Side-chain requirements of a nanobody against a MazG-like domain protein

The target was a MazG-like domain protein, modelled with this sequence: MPEIKIFDALPEEEILAQMAEECVEASKAALKLRRVRCGVNPTPVSEKDAFENLVEELADIYLCSIVFFGGELDDNDPCNMCDAVGDRMVEIMEQKLARWKYRLMKKEDVDVPEE

The starting binder was a 116-residue nanobody: QVQLQESGGGLVQAGGSLRLSCVASGRPFRFLRMVWFRQAPGKERKFVAAIFLEFTSYAESVKGRFTISRDNAKNTVHLQMNSLKPEDTAVYYCHSEHILSLREYWGKGTQVTVSS

Modelled complex:
């Protein structure tokens, strides 16, 4: 099979369009899984299938990110952009996780007496 | 380029404890998923424990006995091994993986030997 680099076949703008499409599909999948697990509003999809669809759509977004930031570069010519962006993503994840936990602890601590 | 160096291995009696360390150079550990693997003689390398951000996971065979932790200031990952058994005897490898570029780095390993 001939080796094809996606950036050679598609302009960067088309990869962004693909990423946007996958984000829409992931949103639909997340809402579908919530609806299936809630059980209040009947849904003609099994929980297993809804779960697997969410996994698929998240994988599609992740793949787009790898491609967009140059993840198809030669193993012997390391992609500094992927490393830099990935490091920045983890930094943001760290900040967001801390903020999320703070908000959850603040909610639980609203009525907890100070000792 | 990341370089990983393990230390803290040695000979210990069954029931004893050891603390392994893995020091990275080149990049901060806090950005990487850090993993300990082990390989007994003649066996395939097996997952032991992993840490990414504050999330940890463990192989079933070590749950409750081993603890993985990270010291970001020293760029070091630790594996505290308690209640050691002879079946824990292996070379322990430190491994890292970058979440977006998927680059992997391996240390050279440190020997842990647990005697009866």
């Amino acid at each position: 099979m001939p080796e094809i680099k996606i950036f050679d076949a598609l302009p960067e703008e088309e990869i962004l369009a693909q990423m946007a499409e996958e984000c829409v599909e992931a949103s639909k999948a997340a809402l579908k899984l919530r609806r299936v697990r809630c059980g209040v509003n009947p849904t003609p999809v099994s929980e297993k299938d809804a779960f697997e669809n969410l996994v698929e759509e998240l994988a599609d977004i992740y793949l787009c990110s790898i491609v967009f930031f140059g993840g198809e570069l030669d193993d012997n010519d390391p992609c500094n952009m992927c490393d830099a962006v990935g490091d920045r993503m983890v930094e943001i994840m760290e900040q967001k996780l801390a903020r999320w936990k703070y908000r959850l602890m603040k909610k639980e601590d609203v009525d907890v007496p100070e000792e | 380029q990341v370089q990983l160096q393990e230390s803290g291995g040695g000979l210990v009696q069954a029931g004893g404890s050891l603390r392994l360390s893995c020091v990275a150079s080149g990049r901060p550990f806090r950005f990487l998923r850090m993993v300990w693997f082990r390989q007994a003689p003649g066996k395939e390398r097996k997952f032991v424990a992993a840490i990414f951000l504050e999330f940890t996971s463990y192989a079933e065979s070590v749950k409750g006995r081993f603890t993985i932790s990270r010291d970001n200031a020293k760029n070091t990952v630790h594996l505290q091994m308690n209640s050691l058994k002879p079946e824990d005897t292996a070379v322990y490898y430190c491994h890292s993986e970058h979440i977006l570029s998927l680059r992997e780095y391996w240390g050279k390993g440190t020997q842990v030997t647990v005697s009866s």

The site was largely helical. Target Tyr62, Ile66, Phe69, Cys82, Val85, Gly86, Met89, Val90, Met93 and Leu97 formed a mostly nonpolar surface, bordered by the target's acidic Asp83, Asp87, Glu91 and Glu94. All three binding loops of the nanobody, CDR1, CDR2 and CDR3, touched it. Residues are numbered sequentially along each chain, without an antibody numbering scheme.

All structures and binding outcomes described here were computed, and none came from an assay. Each variant was made from and compared with the parent, meaning the best design up to that point.

The variant with Phe31→Tyr and Ser101→Thr was predicted to preserve affinity. In CDR1, tyrosine kept the ring's packing against target Asp87 and Val90 and also reached target Glu91. In CDR3, threonine retained a hydroxyl group and the hydrogen bond to target Asp83. Both edits conserved the existing chemistry, which may explain the tie, and the starting design remained the parent.

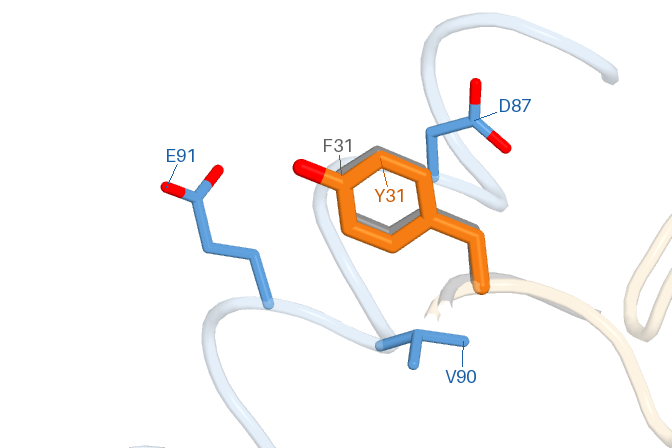
Phe31→Tyr beside target Asp87, Val90 and Glu91, with the old side chain gray, the new one orange and target residues blue. Each close-up shows one of several predicted models, with close polar atoms joined by dashes; the discussion ignores those that don't recur across predictions.

The computed outcome of Ile99→Tyr with Leu100→Val was a less stable complex. In CDR3, Ile99 had rested on target Val90 and hydrogen-bonded through its backbone to target Tyr62, while Leu100 lay in a pocket formed by target Ser65, Ile66, Phe69, Cys82, Val85 and Gly86. The variant could not be placed reliably. Enlarging one side chain while shortening its neighbour may have spoiled the fit.

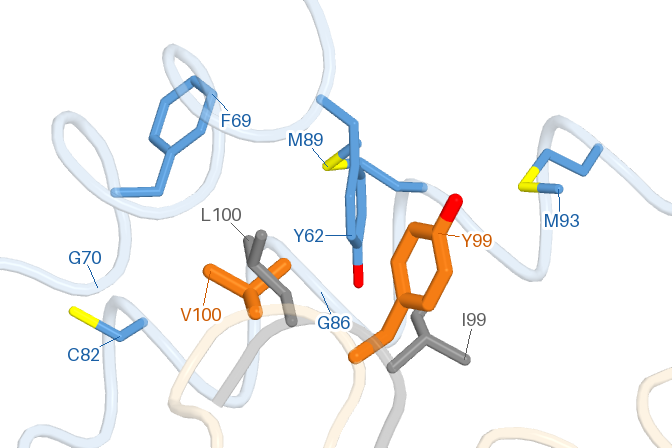
Ile99→Tyr and Leu100→Val near target Tyr62, Phe69, Cys82 and Met89.

Phe29→Ile and Arg103→Lys were evaluated together, and the prediction was favorable. Position 29 in CDR1 made no persistent target contact before or after. In CDR3, lysine kept arginine's salt bridge to target Asp83 but lost its contact with target Pro78, and binder Arg30 gained a salt bridge to target Glu91. That extra charge pair may have helped, although neither edit could be credited alone. Both were carried into the new parent.

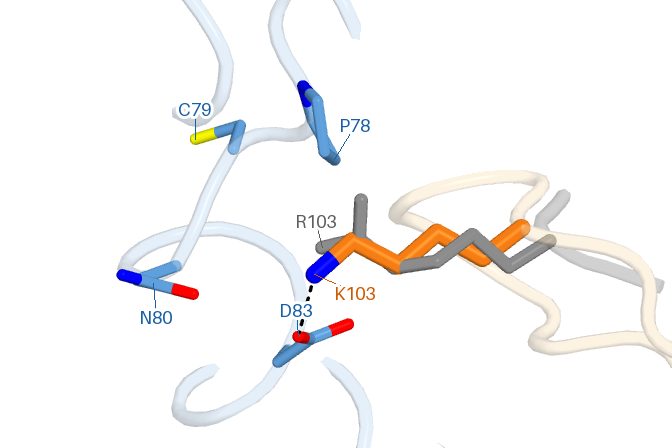
Arg103→Lys beside target Pro78, Cys79, Asn80 and Asp83.

The variant with Glu54→Gln and Ile99→Leu was predicted to bind far worse. Glu54 in CDR2 had formed a salt bridge with target Lys101, which neutral glutamine could not reproduce, and Ile99 had contacted target Tyr62 and Val90. With no dependable model of the complex, the lost charge and the altered branching could not be weighed against each other.

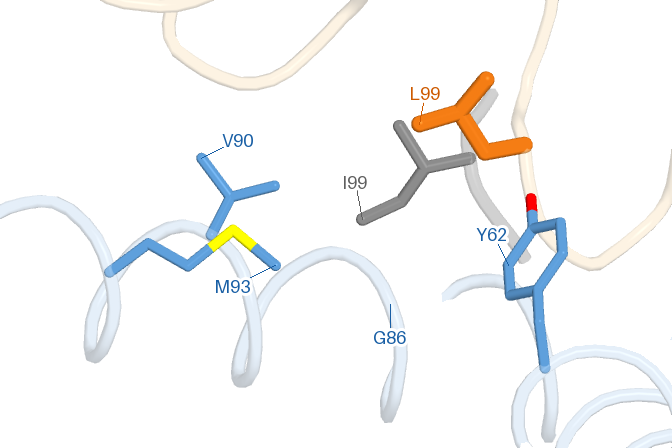
Ile99→Leu laid onto the parent's pose, near target Tyr62, Gly86, Val90 and Met93.

In terms of predicted binding, Arg27→His with Lys103→His left the binder on par with the parent. Arg27 in CDR1 had formed salt bridges with target Asp83 and Asp87, whereas His27 hydrogen-bonded to the latter. His103 likewise exchanged a salt bridge for a hydrogen bond to target Asp83, and touched target Pro78. Polar contacts apparently sufficed at this acidic border, but without a gain the edits were not kept.

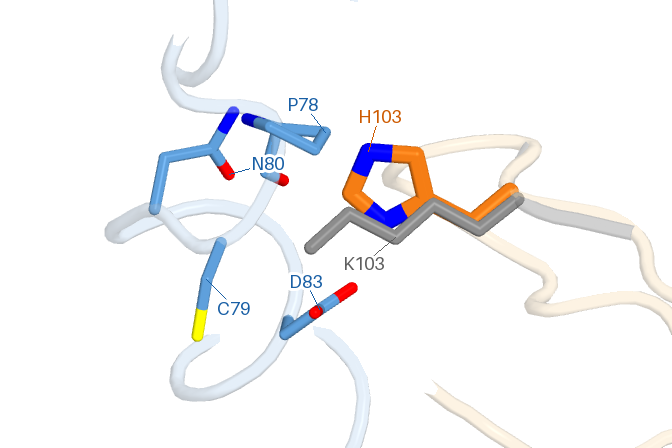
Lys103→His beside target Pro78, Cys79, Asn80 and Asp83.

The variant with Ile99→Gln and Leu100→Phe was predicted to lower affinity. Gln99 kept the backbone hydrogen bond to target Tyr62 but lost the packing on target Val90. Phe100 left much of leucine's pocket and lay toward target Tyr62, Met89, Val90 and Met93, while binder His98 lost its hydrogen bond to the backbone of target Asp83. These changes suggested a displaced CDR3.

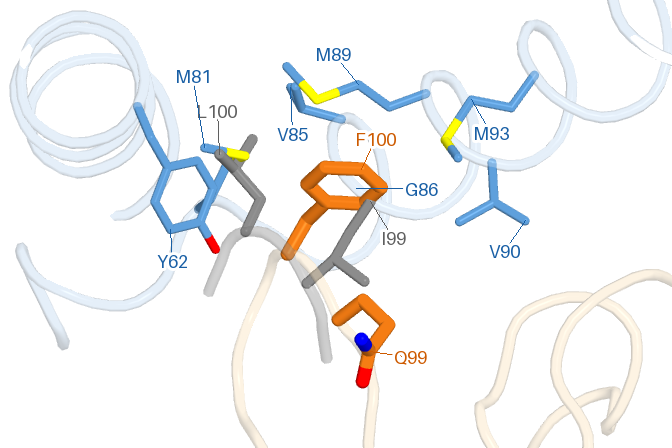
Ile99→Gln and Leu100→Phe near target Tyr62, Met89, Val90 and Met93.

The modelled outcome of Ile99→Leu with Lys103→Arg was a complex of about unchanged stability, and the parent was retained. Leu99 preserved the backbone hydrogen bond to target Tyr62 and traded target Val90 for the equally nonpolar Met89 and Met93. Arg103 maintained the salt bridge to target Asp83. Leucine's tolerance here hinted that Glu54→Gln had contributed to the earlier large loss.

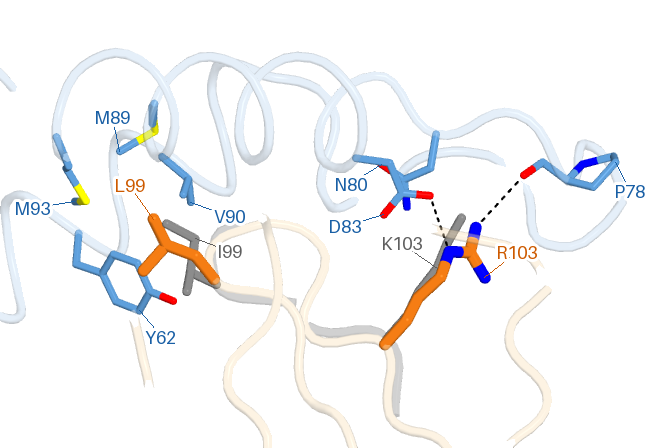
Ile99→Leu and Lys103→Arg near target Tyr62, Asp83, Met89 and Met93.

Phe31→Leu and Leu100→Ile were evaluated together, and the prediction was unfavorable. Leu31 touched target Asp87, Val90 and Glu91, as phenylalanine had in the parent. Ile100, however, reached only target Gly86 and Met89, and binder His98 lost its hold on target Asp83. Isoleucine branches closer to the backbone than leucine, and this shape may have kept it out of the pocket despite their similar hydrophobicity.

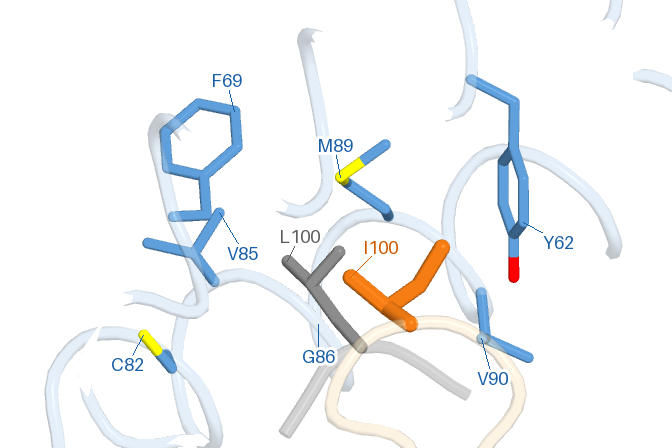
Leu100→Ile near target Phe69, Cys82, Val85, Gly86 and Met89.

The variant with Leu53→Tyr and Phe55→Glu was predicted to bind much more weakly. In CDR2, Leu53 had lain against target Met93 and Glu94, and Phe55 against target Leu97. No reliable bound arrangement emerged. A bulkier ring at one position and a negative charge facing leucine at the other were both plausible liabilities.

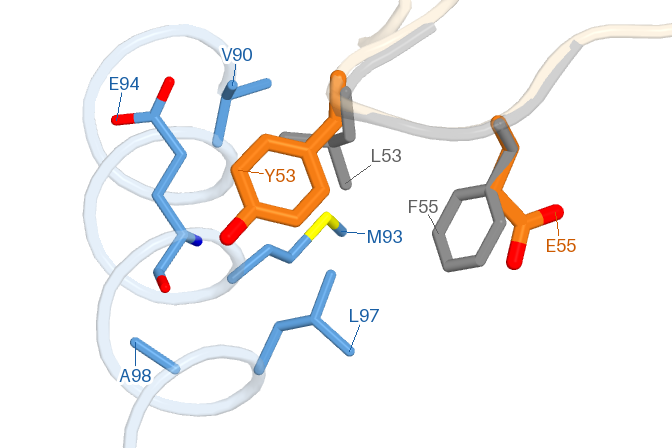
Leu53→Tyr and Phe55→Glu laid onto the parent's pose, near target Met93, Glu94 and Leu97.

In terms of computed binding, Arg27→Trp with His98→Tyr made the binder far inferior to the parent. Arg27 had paired with target Asp83 and Asp87, while His98 in CDR3 had hydrogen-bonded to both and sat against target Gly86. The variant's position on the target was uncertain, but large neutral aromatics probably matched this close polar network poorly.

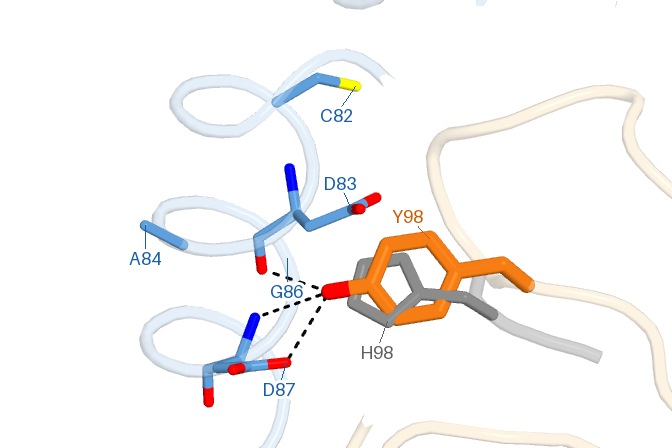
His98→Tyr beside target Cys82, Asp83, Gly86 and Asp87.

The variant with Arg27→Phe and Leu100→Tyr was predicted to lower affinity sharply. Phe27 only grazed target Asp87 and lost arginine's salt bridges. Tyr100 kept leucine's pocket contacts, added target Tyr62 and Met89, and hydrogen-bonded to target Ser65. A broader set of contacts thus did not guarantee a better design. The lost charge pairing, or the cost of accommodating a large polar ring, may have outweighed it.

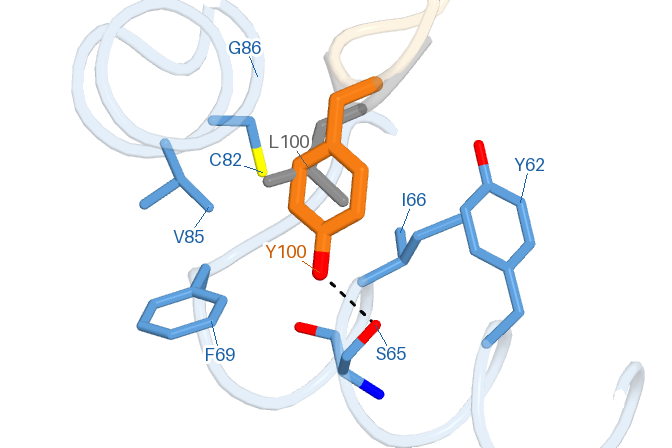
Leu100→Tyr among target Tyr62, Ser65, Ile66, Phe69 and Cys82.

The computed outcome of Leu100→Val with Leu102→His was a strongly destabilized complex. Val100, like isoleucine before it, touched only target Gly86 and Met89. His102 in CDR3 kept leucine's contact with target Ile66, but offered it a more polar partner. Binder Arg30 and Phe31 lost target Glu91, and binder His98 lost its bond to the target backbone. An underfilled pocket was a likely contributor.

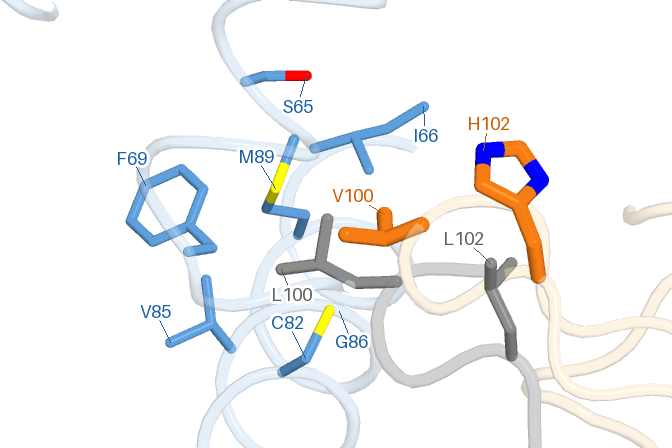
Leu100→Val and Leu102→His near target Ile66, Phe69, Gly86 and Met89.

Arg27→Glu and Leu102→Trp were evaluated together, and the prediction was strongly unfavorable. The first edit reversed a charge that had paired with target Asp83 and Asp87, and the second enlarged a side chain resting on target Ile66. Repulsion and crowding were reasonable explanations, although the modelled complex was too uncertain to show either.

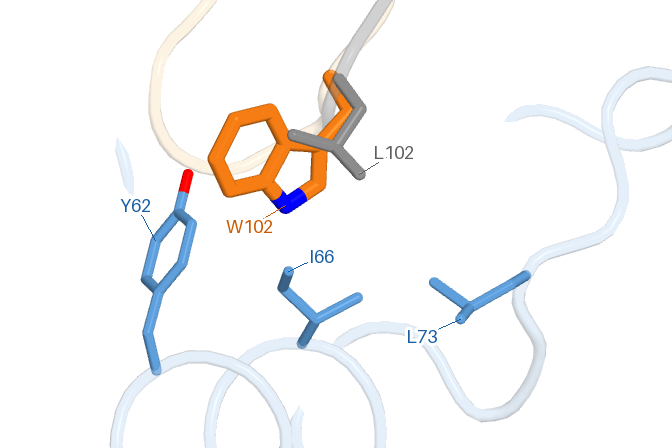
Leu102→Trp laid onto the parent's pose, near target Tyr62, Ile66 and Leu73.

The variant with Leu100→Phe and Ser101→Asn was predicted to bind worse. Phe100 again lay toward target Tyr62, Met89, Val90 and Met93. Asn101 kept the hydrogen bond to target Asp83 but lost serine's packing on that residue and target Cys82. The bond from binder His98 to the target backbone also disappeared, as did CDR1 contacts with target Glu91, suggesting a disturbance that spread beyond the edited positions.

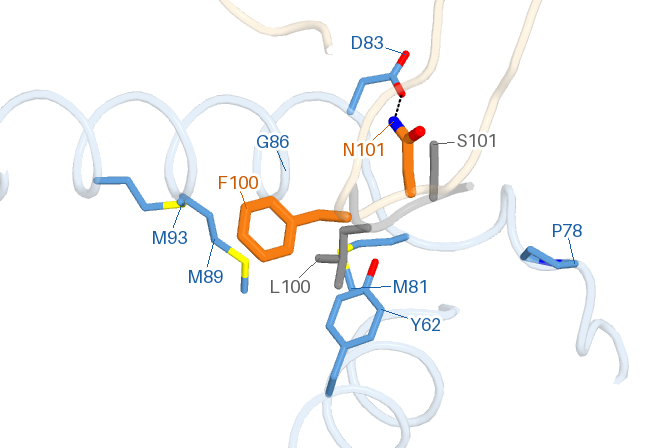
Leu100→Phe and Ser101→Asn near target Tyr62, Asp83, Met89 and Met93.

In terms of predicted binding, His98→Phe with Ser101→Phe left the binder far below the parent. Both original residues had hydrogen-bonded to target Asp83, and His98 also to target Asp87. The variant had no trustworthy placement. Phenylalanine's side chain cannot supply such bonds, and its bulk may also have held CDR3 away from the helix.

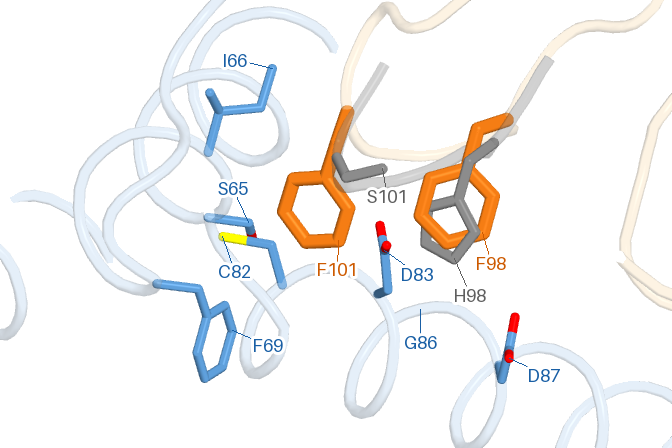
His98→Phe and Ser101→Phe near target Cys82, Asp83, Gly86 and Asp87.

The variant with Phe52→Leu and Ile99→Pro was predicted to reduce affinity. Phe52 in CDR2 had covered target Val90 and Met93, whereas the smaller leucine made no lasting contact. Pro99 retained the backbone hydrogen bond to target Tyr62 but also lost target Val90. Binder Leu53 picked up a contact with that valine, apparently too little to replace the lost nonpolar packing.

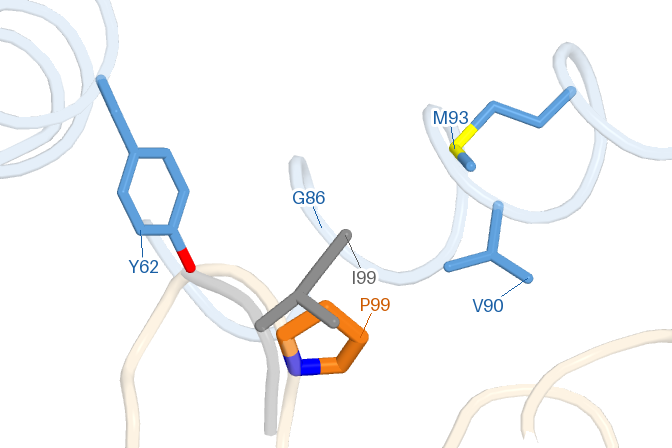
Ile99→Pro near target Tyr62, Gly86, Val90 and Met93.

The modelled outcome of Phe31→Leu with Glu97→Arg was a much more stable complex, and this variant became the parent. Leu31 kept the contacts with target Asp87, Val90 and Glu91, while binder position 97 in CDR3 had no consistent target contact in either form. Binder Leu100 gained target Met89, and binder Lys103 gained target Asp75. These small changes did not explain so large a gain. Replacing a negative charge with a positive one may have suited the acidic target or altered the loop's conformation, but neither edit was tested alone.

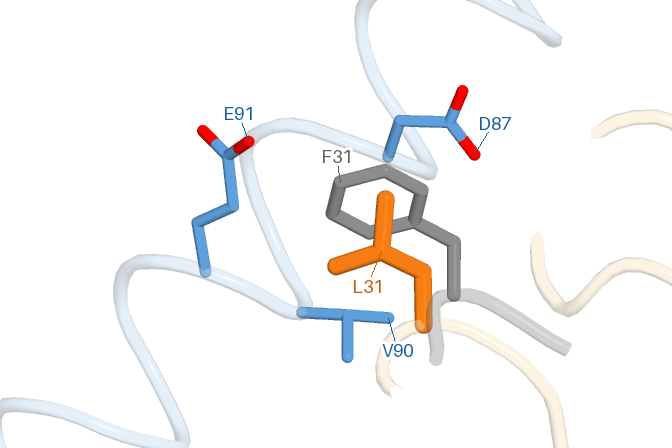
Phe31→Leu beside target Asp87, Val90 and Glu91.

Phe55→Trp and Leu102→Tyr were evaluated together, and the prediction was markedly unfavorable. Trp55 still rested on target Leu97, but Tyr102 lost leucine's contact with target Ile66. Gains elsewhere, including a salt bridge from binder Lys103 to target Asp75, did not compensate. The lost nonpolar contact may have mattered, though the contacts hardly accounted for the size of the drop.

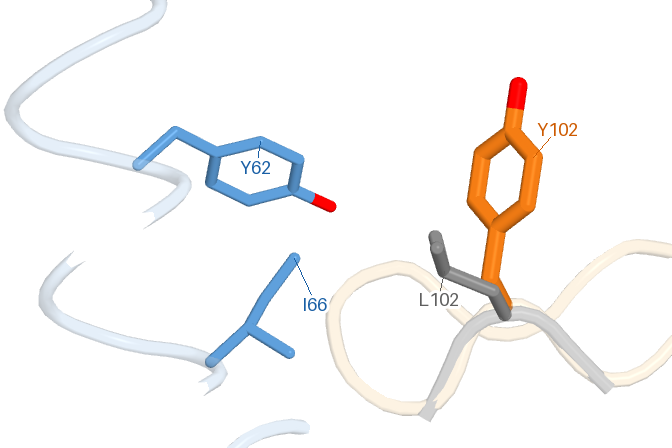
Leu102→Tyr near target Tyr62 and Ile66.

The variant with Leu31→Tyr and Leu100→Phe was predicted to bind far worse. Tyr31 kept leucine's contacts and added a hydrogen bond to target Glu91. Phe100 this time occupied the pocket and also reached target Tyr62, Ser65 and Phe69. However, binder Ser101 lost its packing on target Cys82 and Asp83, and binder Arg30 its packing on target Glu94. The rings may have been accommodated at their neighbours' expense.

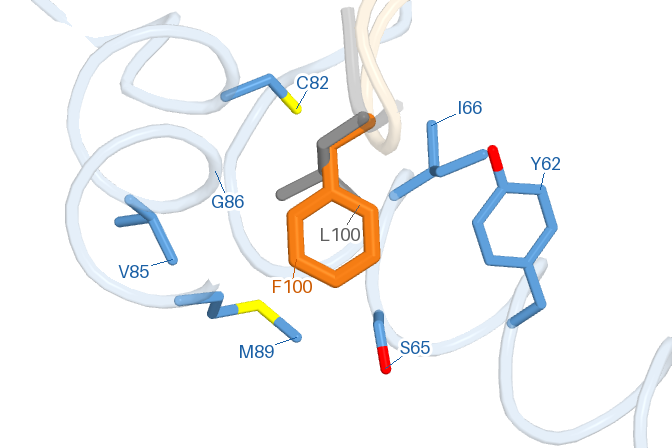
Leu100→Phe among target Tyr62, Ile66, Cys82, Val85 and Met89.

The best design overall carried Phe29→Ile, Phe31→Leu, Glu97→Arg and Arg103→Lys. It was predicted to bind far better than the starting nanobody, and its interface was modelled with moderate confidence.

Its sequence was: QVQLQESGGGLVQAGGSLRLSCVASGRPIRLLRMVWFRQAPGKERKFVAAIFLEFTSYAESVKGRFTISRDNAKNTVHLQMNSLKPEDTAVYYCHSRHILSLKEYWGKGTQVTVSS

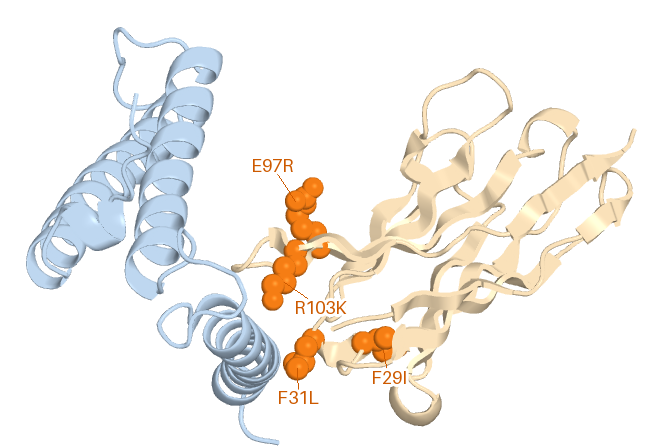
The whole final complex, with the target pale blue, the binder pale orange and the side chains that differ from the start as orange spheres.

Taken together, the predictions favored a CDR3 that fitted closely into the target's nonpolar surface. Its centre was binder Leu100, against target Ile66, Cys82, Val85, Gly86 and Met89. Every variant with valine, isoleucine, phenylalanine or tyrosine there fared worse, although each carried a second edit, so this and the other positional preferences remained inferences. Around it, the favored binder residues were isoleucine or leucine at 99, leucine at 102 against target Ile66, and the compact, hydrogen-bonding His98 and Ser101 beside target Asp83.

At the acidic border, the predictions favored positive or hydrogen-bond-donating side chains at binder positions 27 and 103, with the unedited Arg30 pairing with target Glu94. In CDR2 they favored keeping Phe52, Leu53 and Phe55 over target Val90, Met93 and Leu97, and binder Glu54 opposite target Lys101. The largest gain came with leucine at binder position 31 and arginine at 97 together, and both improving variants left the central contacts intact while changing a residue outside the contact surface. The predictions disfavored aromatic replacements at 98, 100 and 102, branching near the backbone at 100, and acidic or large nonpolar side chains facing the target's aspartates.